Scientist: The target is a DUF3237 domain-containing protein from Pseudomonadota, with this sequence: MTAVPPPARLDHRFLGTLAIEVERPMPAGVTPVGNRRFDMLRGGTFTGPRLSGIILPGGNDSLTQRADGAWHPDVRVLLETHDGARVLIYYRGIRTASQEVSDRLLAGEQVPWTDYYLRNAPWFETGDPRYAWLNGIMTVGVGRREGMMVIYEIFEIL
The starting binder, a small designed protein, is: MKKEVFLLVVVRRKKDKDGKEKPKQKLFKANSLDELLDLVKDEDEGERIAAAVKALVKSNMTFRKFKVNENHEVSVYLTIYEED

In silico complex, binder last:
């Protein structure tokens, strides 16, 4: 008899690596929402066992810095798969780091990834039937910087 | 049991006569560094791509780029994961 089910466990599967090059950070100053910045994104790749392609140019990250210093990425990019499908990737996230570490990251310096916390929760959206399974999943990412590249290893929640 | 998978994407960004970049990608999949290096050896700029891949593996990093000339840039993206 299973009248009381066990607590849920977080199971996961590697989906791929998202790599996006920040081309030009564009501060917009302090607003009523926080310290706003737009990072213009050159593009990059998403590469994984079931989903691979180029991140097209034209995306951006509309970040806000909170009063406590944490940053919230807010990203929209378009993936063109190796076989021609278009997949929208959009996510919010959080980065917590000291101000010193944050300044070094903005300058493109390599910082040990254990010196900051960077996570996202990407959503995938497509009208292509070959990738329609993406419309029904939730994912999380563990992130790092490699100079001006933002890198996330993305895991599907099972 | 587990095996390593190396996924390499090489993106070539070439500027046309109007200054616009036209990126092209090529995906390589291998189960070892040596196999991956063998797959890329015959590509244009293959020695530089191989050197970039070796550097990424040594440094445990994902991305490196180099310019062939002022109108041609090559970007190398390496993802390594285990499959059960």
């Amino acid at each position: 008899m299973t009248a009381v089910p066990p607590p849920a466990r977080l199971d996961h599967r590697f989906l791929g690596t998202l790599a996006i090059e920040v081309e030009r950070p564009m501060p917009a100053g302090v607003t009523p929402v926080g310290n706003r910045r737009f990072d213009m994104l050159r593009g990059g790749t998403f590469t994984g066992p079931r989903l691979s392609g180029i991140i097209l140019p034209g995306g951006n990250d509309s970040l806000t810095q909170r009063a406590d210093g944490a940053w919230h990425p807010d990203v929209r990019v378009l993936l063109e798969t190796h076989d021609g499908a278009r997949v929208l990737i959009y996510y919010r996230g959080i980065r917590t780091a000291s101000q010193e570490v944050s300044d070094r990251l903005l300058a493109g310096e390599q910082v040990p990834w254990t010196d900051y916390y960077l996570r996202n929760a990407p959503w995938f959206e497509t009208g292509d039937p070959r990738y329609a399974w993406l419309n029904g999943i939730m994912t999380v990412g563990v992130g790092r910087r490699e100079g001006m590249m933002v890198i996330y290893e993305i895991f599907e929640i099972l | 049991m587990k095996k390593e998978v190396f996924l390499l994407v090489v993106v070539r960004r070439k500027k046309d006569k109007d200054g616009k970049e036209k990126p092209k990608q090529k995906l390589f999949k291998a189960n070892s560094l040596d196999e991956l290096l063998d797959l890329v050896k015959d590509e244009d700029e293959g020695e530089r791509i191989a050197a970039a891949v070796k550097a990424l593996v040594k440094s445990n990093m994902t991305f490196r780029k180099f310019k062939v000339n002022e109108n041609h840039e090559v970007s190398v993206y390496l993802t390594i994961y285990e499959e059960d």
Every structure and every verdict we discuss is computed; nobody has measured an affinity, so "better" and "worse" here mean predicted to be so. Take p.Leu27Val first, on the binder's strand 2. What does trimming that side chain do?

Colleague: The modelled interaction stays about the same, so the template is unchanged. Leu27 has only light contact with the target's Thr47 and Ser52, and Val27 has no lasting contact at all. The likely reason for the small effect is that there is little contact to lose.

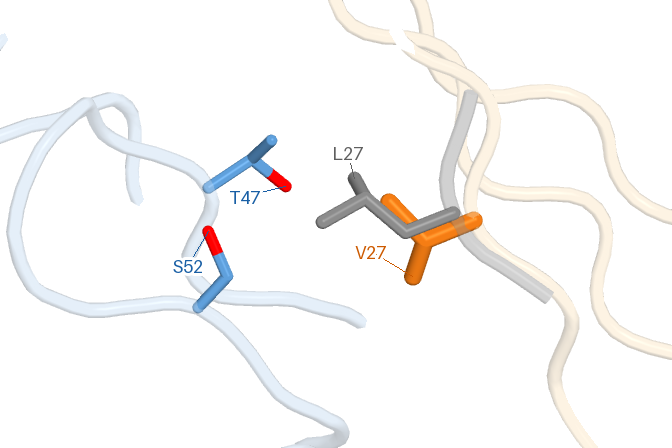
Close-up of p.Leu27Val, with the old side chain in gray, the new one in orange and the target's Thr47 and Ser52 in blue. Each close-up shows one of several predicted models, with close polar atoms joined by dashes; the text counts only contacts that most of the models share.

Scientist: Next is p.Glu21Trp + p.Tyr81Leu. Glu21 is on strand 2 and Tyr81 on strand 4. Can both positions take a greasy residue?

Colleague: This mutant is a poorer predicted binder, and the template stays. Glu21 forms a salt bridge with the target's Arg42, while Trp21 finds no steady partner. Leu81 still rests against the target's Phe14 and Pro49, as Tyr81 does. Nearby, the binder's Thr79 loses its packing on the target's Thr17. An uncharged tryptophan can't pair with arginine, which may explain part of the drop, but the two edits are not separated.

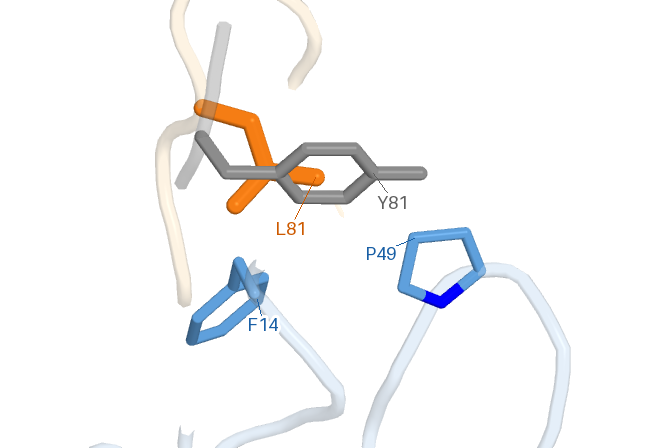
Close-up of p.Tyr81Leu with the target's Phe14 and Pro49.

Scientist: On strand 1, Arg13 sits near the target's Arg42, positive beside positive. Does p.Arg13His relieve that?

Colleague: Computed binding barely moves, so the template is kept. His13 escapes the like-charge neighbor but makes no steady contact of its own. Perhaps losing a mild repulsion is worth little when nothing attractive replaces it.

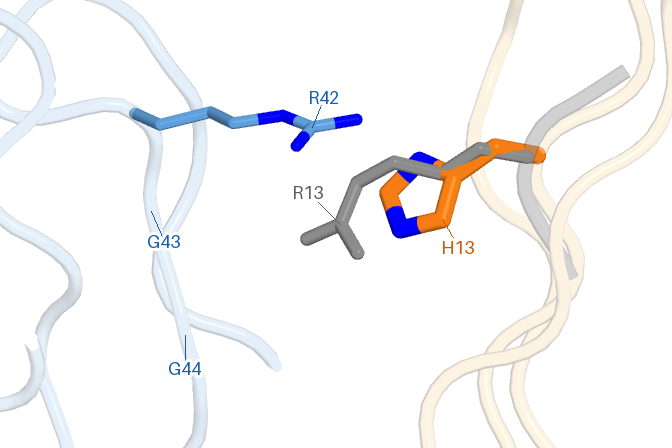
Close-up of p.Arg13His with the target's Arg42, Gly43 and Gly44.

Scientist: Gln25, on strand 2, lies against the target's Gly53, Ile54 and His82. What if it becomes aromatic, p.Gln25Phe?

Colleague: It is predicted to bind far better, and Phe25 joins the template. The side chain touches the same three target residues before and after, so the list of contacts alone doesn't account for the size of the gain. My inference is that a large, nonpolar ring suits a surface containing Ile54 better than a polar amide does.

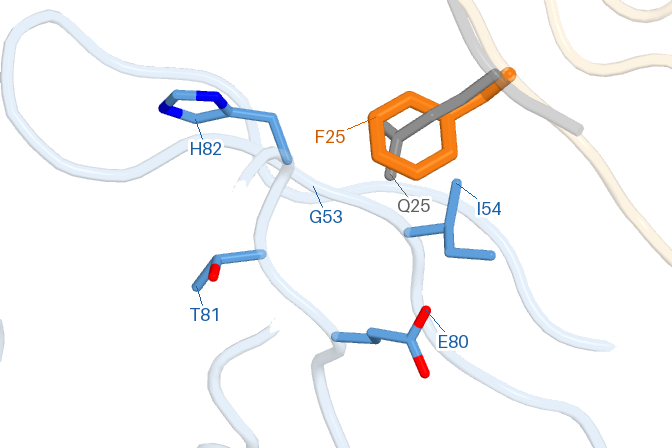
Close-up of p.Gln25Phe with the target's Gly53, Ile54, Glu80, Thr81 and His82.

Scientist: With Phe25 in place, consider p.Glu21Asp + p.Thr62His. The first keeps the acid but shortens it; the second enlarges a loop residue.

Colleague: The mutant is expected to be a weaker binder, so it is set aside. Asp21 keeps the salt bridge to the target's Arg42. Thr62 hydrogen-bonds to the target's Arg144, pairs through its backbone with Glu146 and packs on Ile151. His62 keeps the backbone bond and the Ile151 contact and adds side-chain contact with Glu146, but loses Arg144. That lost polar contact may matter, though the pair doesn't show which edit costs more.

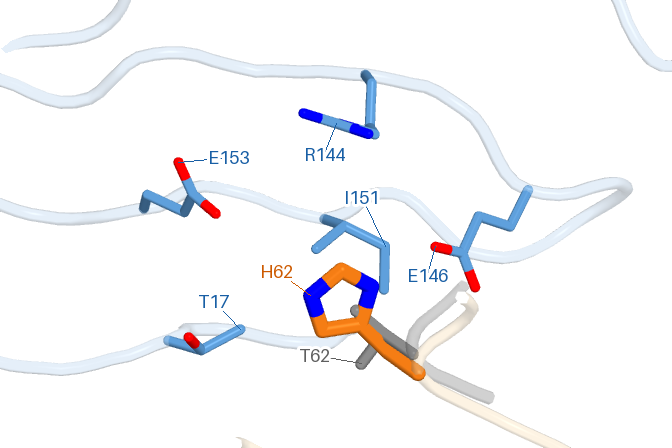
Close-up of p.Thr62His with the target's Thr17, Arg144, Glu146, Ile151 and Glu153.

Scientist: Now p.Asn60Glu + p.Glu73Asp. Asn60 is in a loop beside the target's Trp113, and Glu73 is on strand 4, facing Arg42.

Colleague: Computed binding goes down, and the template holds. Asn60 has only a fleeting touch on Trp113, and Glu60 has none. Asp73 keeps the salt bridge to the target's Arg42 and is no longer close to the target's own Glu21, a like charge. Thr79 also loses its packing on the target's Thr17. The surviving salt bridge leaves the decline largely unexplained.

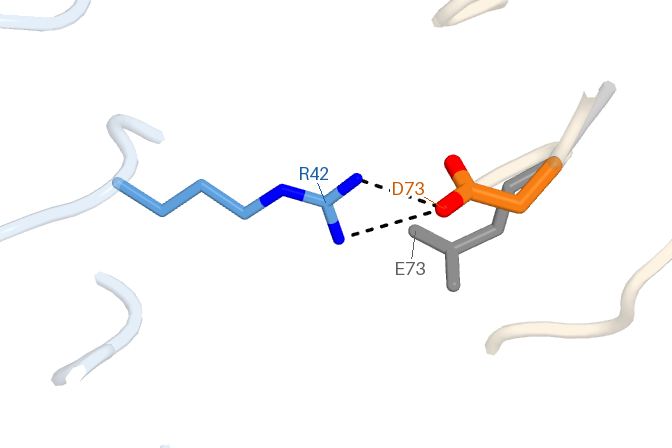
Close-up of p.Glu73Asp with the target's Arg42.

Scientist: What about p.Leu7Met + p.Glu21Asp? Leu7 is on strand 1, over the target's Thr47 and Gly48.

Colleague: The modelled interaction is essentially level with the template, which stays. Met7 keeps Thr47 but gives up Gly48, and this time Asp21 has no steady contact with Arg42. One possibility is that methionine, also nonpolar, is a fair stand-in for leucine here. The result also cautions against treating the Glu21 salt bridge as indispensable.

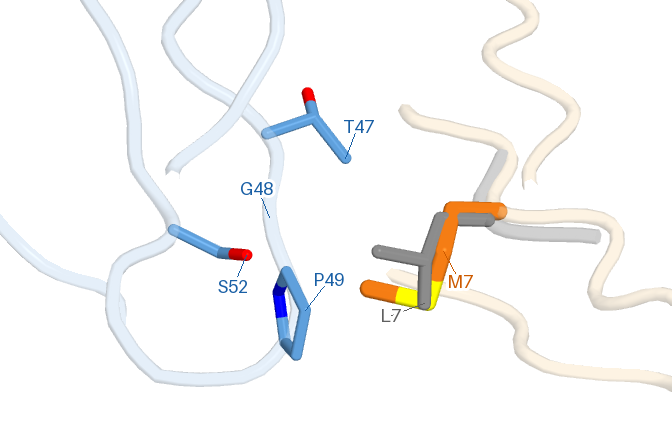
Close-up of p.Leu7Met with the target's Thr47, Gly48, Pro49 and Ser52.

Scientist: Then p.Glu21Thr + p.Tyr77Trp. Tyr77, on strand 4, packs against the target's Ala19, Gly44, Thr45 and Met149. Is there room for a bigger ring?

Colleague: This is a far poorer predicted binder, so the template is untouched. Thr21 drops the salt bridge with Arg42. Trp77 reaches the same four target residues as Tyr77, but elsewhere Phe63 loses its backbone hydrogen bond to the target's Glu146 and Thr79 loses Phe14. The extra bulk of tryptophan may disturb the fit, although the lost charge at 21 could contribute too.

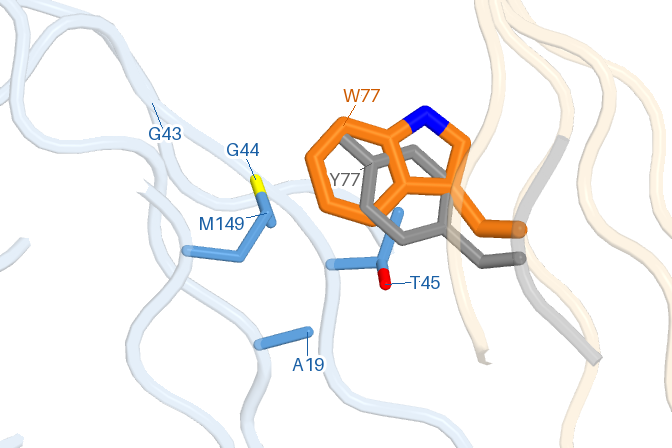
Close-up of p.Tyr77Trp with the target's Ala19, Gly43, Gly44, Thr45 and Met149.

Scientist: Suppose Phe25 goes back to glutamine while Tyr81 turns polar: p.Phe25Gln + p.Tyr81Asn.

Colleague: Computed binding falls a long way, and the template remains. Gln25 keeps Gly53 and Ile54 but not His82; Asn81 keeps Phe14 but not Pro49. Leu7, Leu27 and Thr79 each lose a contact as well. Since the single edit to Phe25 gave a large gain, undoing it plausibly accounts for much of this loss. What Asn81 adds isn't isolated.

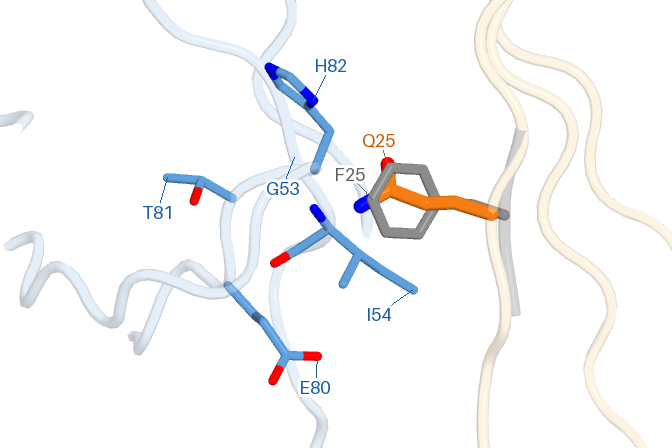
Close-up of p.Phe25Gln with the target's Gly53, Ile54, Glu80, Thr81 and His82.

Scientist: Next, p.Arg13Glu + p.Phe63His. The first reverses the charge near Arg42; the second alters a strand 3 residue that packs on the target's Met149.

Colleague: There is no real change in the modelled interaction, and the template stands. Glu13 finds no steady partner, even with Arg42 nearby. His63 still packs on Met149 but loses the backbone hydrogen bond to Glu146. Meanwhile the binder's Lys22 gains a salt bridge with the target's Glu80, and Glu21 loses its own with Arg42. These gains and losses may roughly cancel.

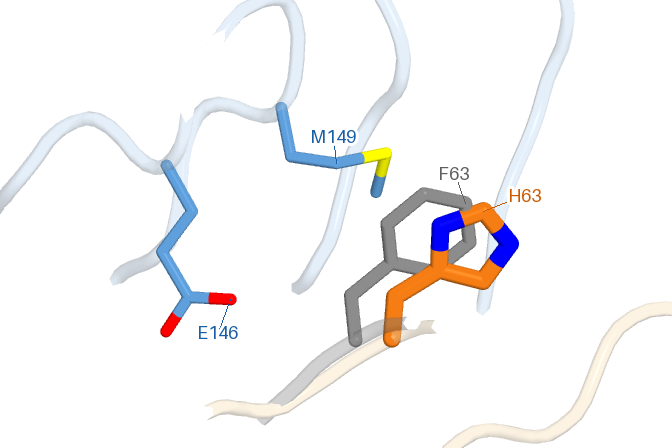
Close-up of p.Phe63His with the target's Glu146 and Met149.

Scientist: Back to strand 2, with a deeper cut than valine: p.Leu27Ala. In the present template, Leu27 packs on the target's Ser52.

Colleague: It is predicted to bind worse, so Leu27 stays. Ala27 has no steady target contact. Valine also lacked one in the original design, yet cost almost nothing, so contact alone doesn't separate the two. Alanine's smaller size may leave too little nonpolar surface, but the templates differ as well.

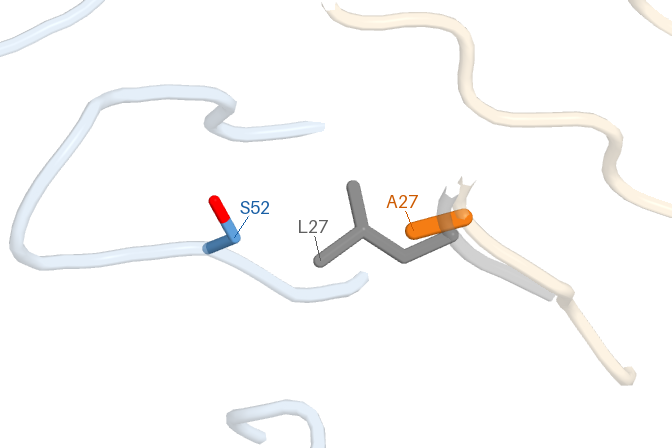
Close-up of p.Leu27Ala with the target's Ser52.

Scientist: Try p.Val9Met + p.Tyr77Glu. Val9, on strand 1, lies on the target's Thr45 and Thr47; the other edit swaps an aromatic ring for an acid.

Colleague: The mutant is a better predicted binder and becomes the template. Met9 keeps both threonines and extends to Gly53. Glu77 gives up Ala19, Gly44, Thr45 and Met149, but packs on Thr17 and hydrogen-bonds to Thr47. Leu7 gains Pro49, while Leu27 loses Ser52. A longer nonpolar chain at 9 and a polar one beside threonines are both reasonable causes; the pair can't divide the credit.

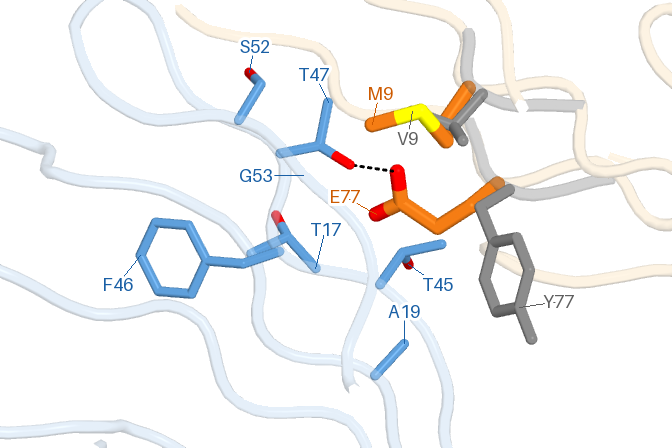
Close-up of p.Val9Met and p.Tyr77Glu with the target's Thr17, Ala19, Thr45, Phe46, Thr47, Ser52 and Gly53.

Scientist: On that template, p.Asn60Lys + p.Phe63Val puts a positive charge in the loop and a smaller side chain on strand 3.

Colleague: Predicted binding is about equal, so the template doesn't change. Lys60 makes no steady contact, much as Asn60 made little. Val63 keeps the packing on Met149 and the backbone bond to Glu146. That bond doesn't depend directly on the side chain, which may be why position 63 is forgiving.

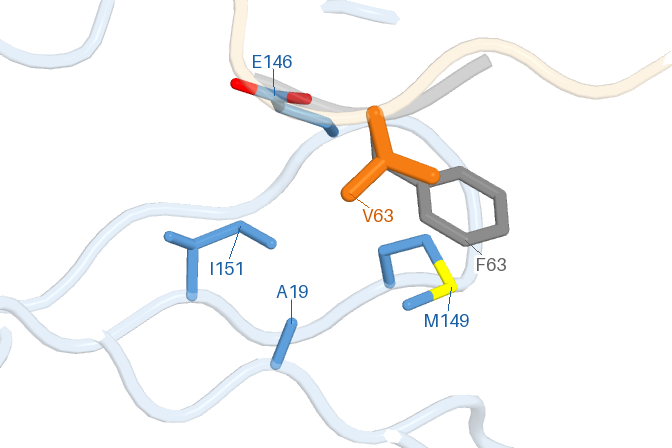
Close-up of p.Phe63Val with the target's Ala19, Glu146, Met149 and Ile151.

Scientist: Now two tyrosines, p.Arg13Tyr + p.Phe25Tyr. Would a ring with a hydroxyl serve at 25?

Colleague: The modelled interaction gets weaker, and the template is retained. Tyr25 still packs on Ile54 and His82 and its side chain hydrogen-bonds to the backbone of Thr81, but it loses Gly53. Tyr13 has no steady contact. Pro23 also lets go of Ile54, and Glu77 of Thr17. The added polarity at 25 may suit this patch less well than plain phenylalanine, though Tyr13 could share the blame.

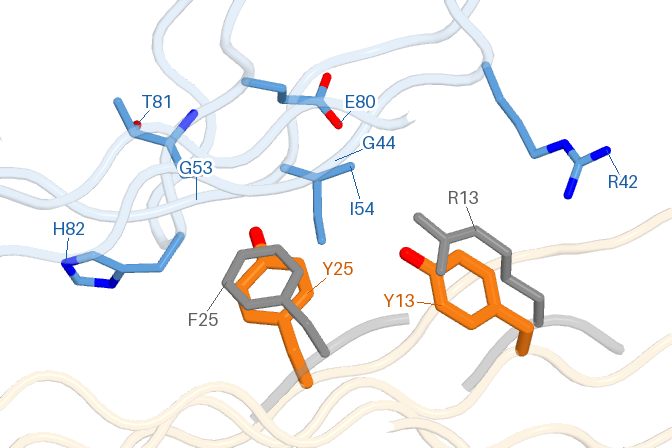
Close-up of p.Arg13Tyr and p.Phe25Tyr with the target's Arg42, Gly44, Gly53, Ile54, Glu80, Thr81 and His82.

Scientist: Consider p.Lys17Glu + p.Pro23Ile. Lys17 is in a loop away from the target, and Pro23, on strand 2, packs on Ile54.

Colleague: Computed binding goes up, and both edits enter the template. Glu17, like Lys17, touches nothing on the target. Ile23 keeps Ile54 and adds Pro57, consistent with a larger nonpolar side chain covering more nonpolar surface. The unedited Arg13 now packs on Arg42 and hydrogen-bonds to its backbone, while Leu7 loses Pro49. Ile23 has the clearer contact story, but its share of the gain isn't isolated.

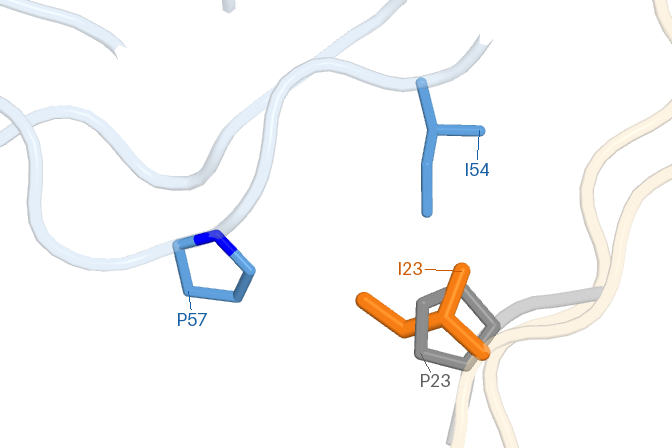
Close-up of p.Pro23Ile with the target's Ile54 and Pro57.

Scientist: Next, p.Glu77Asp + p.Tyr81Glu: a shorter acid at 77 and a new one at 81.

Colleague: This mutant is expected to be a much weaker binder, and the template stays. Asp77 hydrogen-bonds to both Thr45 and Thr47 but loses its packing on Thr17. Glu81 keeps Phe14 and loses Pro49, and Arg13 lets go of Arg42. A charge is a poor match for the nonpolar Phe14 and Pro49, a plausible factor that this pair can't prove.

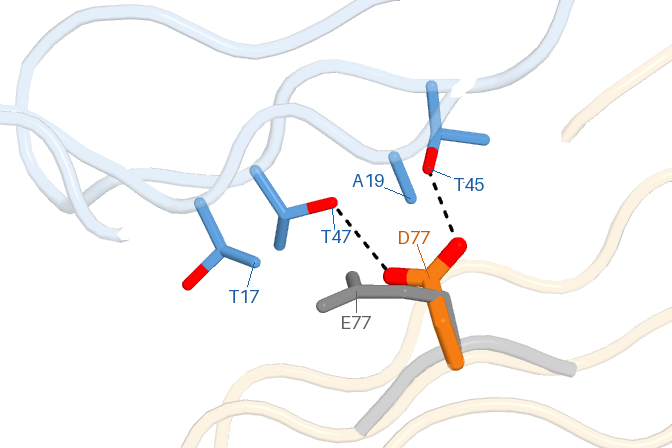
Close-up of p.Glu77Asp with the target's Thr17, Ala19, Thr45 and Thr47.

Scientist: And p.Phe25Gln + p.Thr79Leu? Thr79, on strand 4, packs on the target's Phe14 and Thr17 and hydrogen-bonds to Thr17.

Colleague: It is a poorer predicted binder, so neither edit is kept. Gln25 retains all three packing partners, and its side chain gains hydrogen bonds to the backbone of Glu80, Thr81 and His82. Leu79 reaches Thr47 and Gly48 but loses Thr17, including the hydrogen bond that leucine's side chain can't make. Glu21 also loses its salt bridge. New polar contacts at 25 evidently don't rescue the pair.

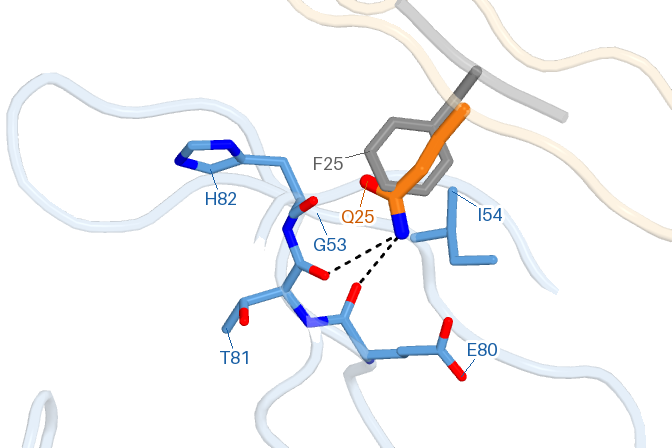
Close-up of p.Phe25Gln with the target's Gly53, Ile54, Glu80, Thr81 and His82.

Scientist: Last, p.Phe63Tyr + p.Tyr81Phe, which moves a hydroxyl from one strand to another.

Colleague: The prediction is practically unchanged, and the template stays. Tyr63 keeps Met149 and the backbone bond to Glu146; Phe81 keeps Phe14 and Pro49. Both positions remain aromatic, which probably explains the near-equality.

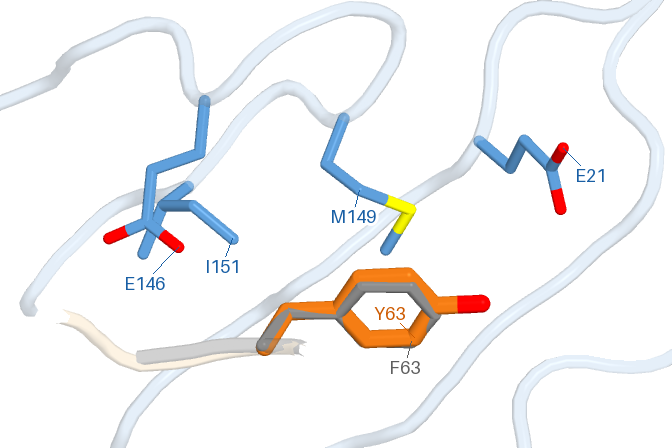
Close-up of p.Phe63Tyr with the target's Glu21, Glu146, Met149 and Ile151.

Scientist: So which design comes out on top?

Colleague: The template carrying p.Val9Met + p.Lys17Glu + p.Pro23Ile + p.Gln25Phe + p.Tyr77Glu. It is predicted to bind far better than the starting design. Its sequence is: MKKEVFLLMVVRRKKDEDGKEKIKFKLFKANSLDELLDLVKDEDEGERIAAAVKALVKSNMTFRKFKVNENHEVSVELTIYEED

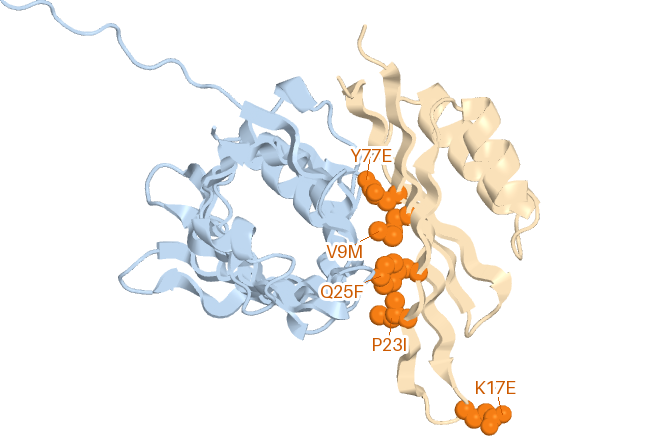
The whole final complex, with the target in pale blue, the binder in pale orange and the side chains that differ from the starting design as orange spheres.

Scientist: What does this target want from a binder, then?

Colleague: The predictions most clearly favor phenylalanine at 25, against Gly53, Ile54 and His82. That edit was tested alone, and every mutant that replaces Phe25 is predicted to be worse, though always with a second edit. Beside it, isoleucine at 23 is favored, covering Ile54 and Pro57.

Scientist: And the rest of the surface?

Colleague: Nonpolar side chains suit 7 and 9, near Thr45, Thr47 and the neighboring glycines. At 27, leucine or valine looks safer than alanine. At 77, glutamate is favored near Thr17 and Thr47, with tryptophan and aspartate both appearing in much weaker mutants. Threonine at 79 offers packing and a hydrogen bond to Thr17. At 81, keep an aromatic ring over Phe14 and Pro49; the mutants with asparagine or glutamate there do badly, but never alone.

Scientist: Where do charges belong?

Colleague: Around the target's Arg42, which the binder's Glu21 and Glu73 both engage, while Lys65 pairs with the target's Glu21. Keeping those acids is the cautious choice, though one mutant loses the Glu21 contact at no predicted cost. Threonine at 62 links to Arg144 and Glu146. Position 63 tolerates several side chains, and 13 seems flexible too. The main things to avoid are polar replacements on the Ile54 patch and charge against Phe14 and Pro49. A new hydrogen bond is not, by itself, a sign of a stronger predicted binder.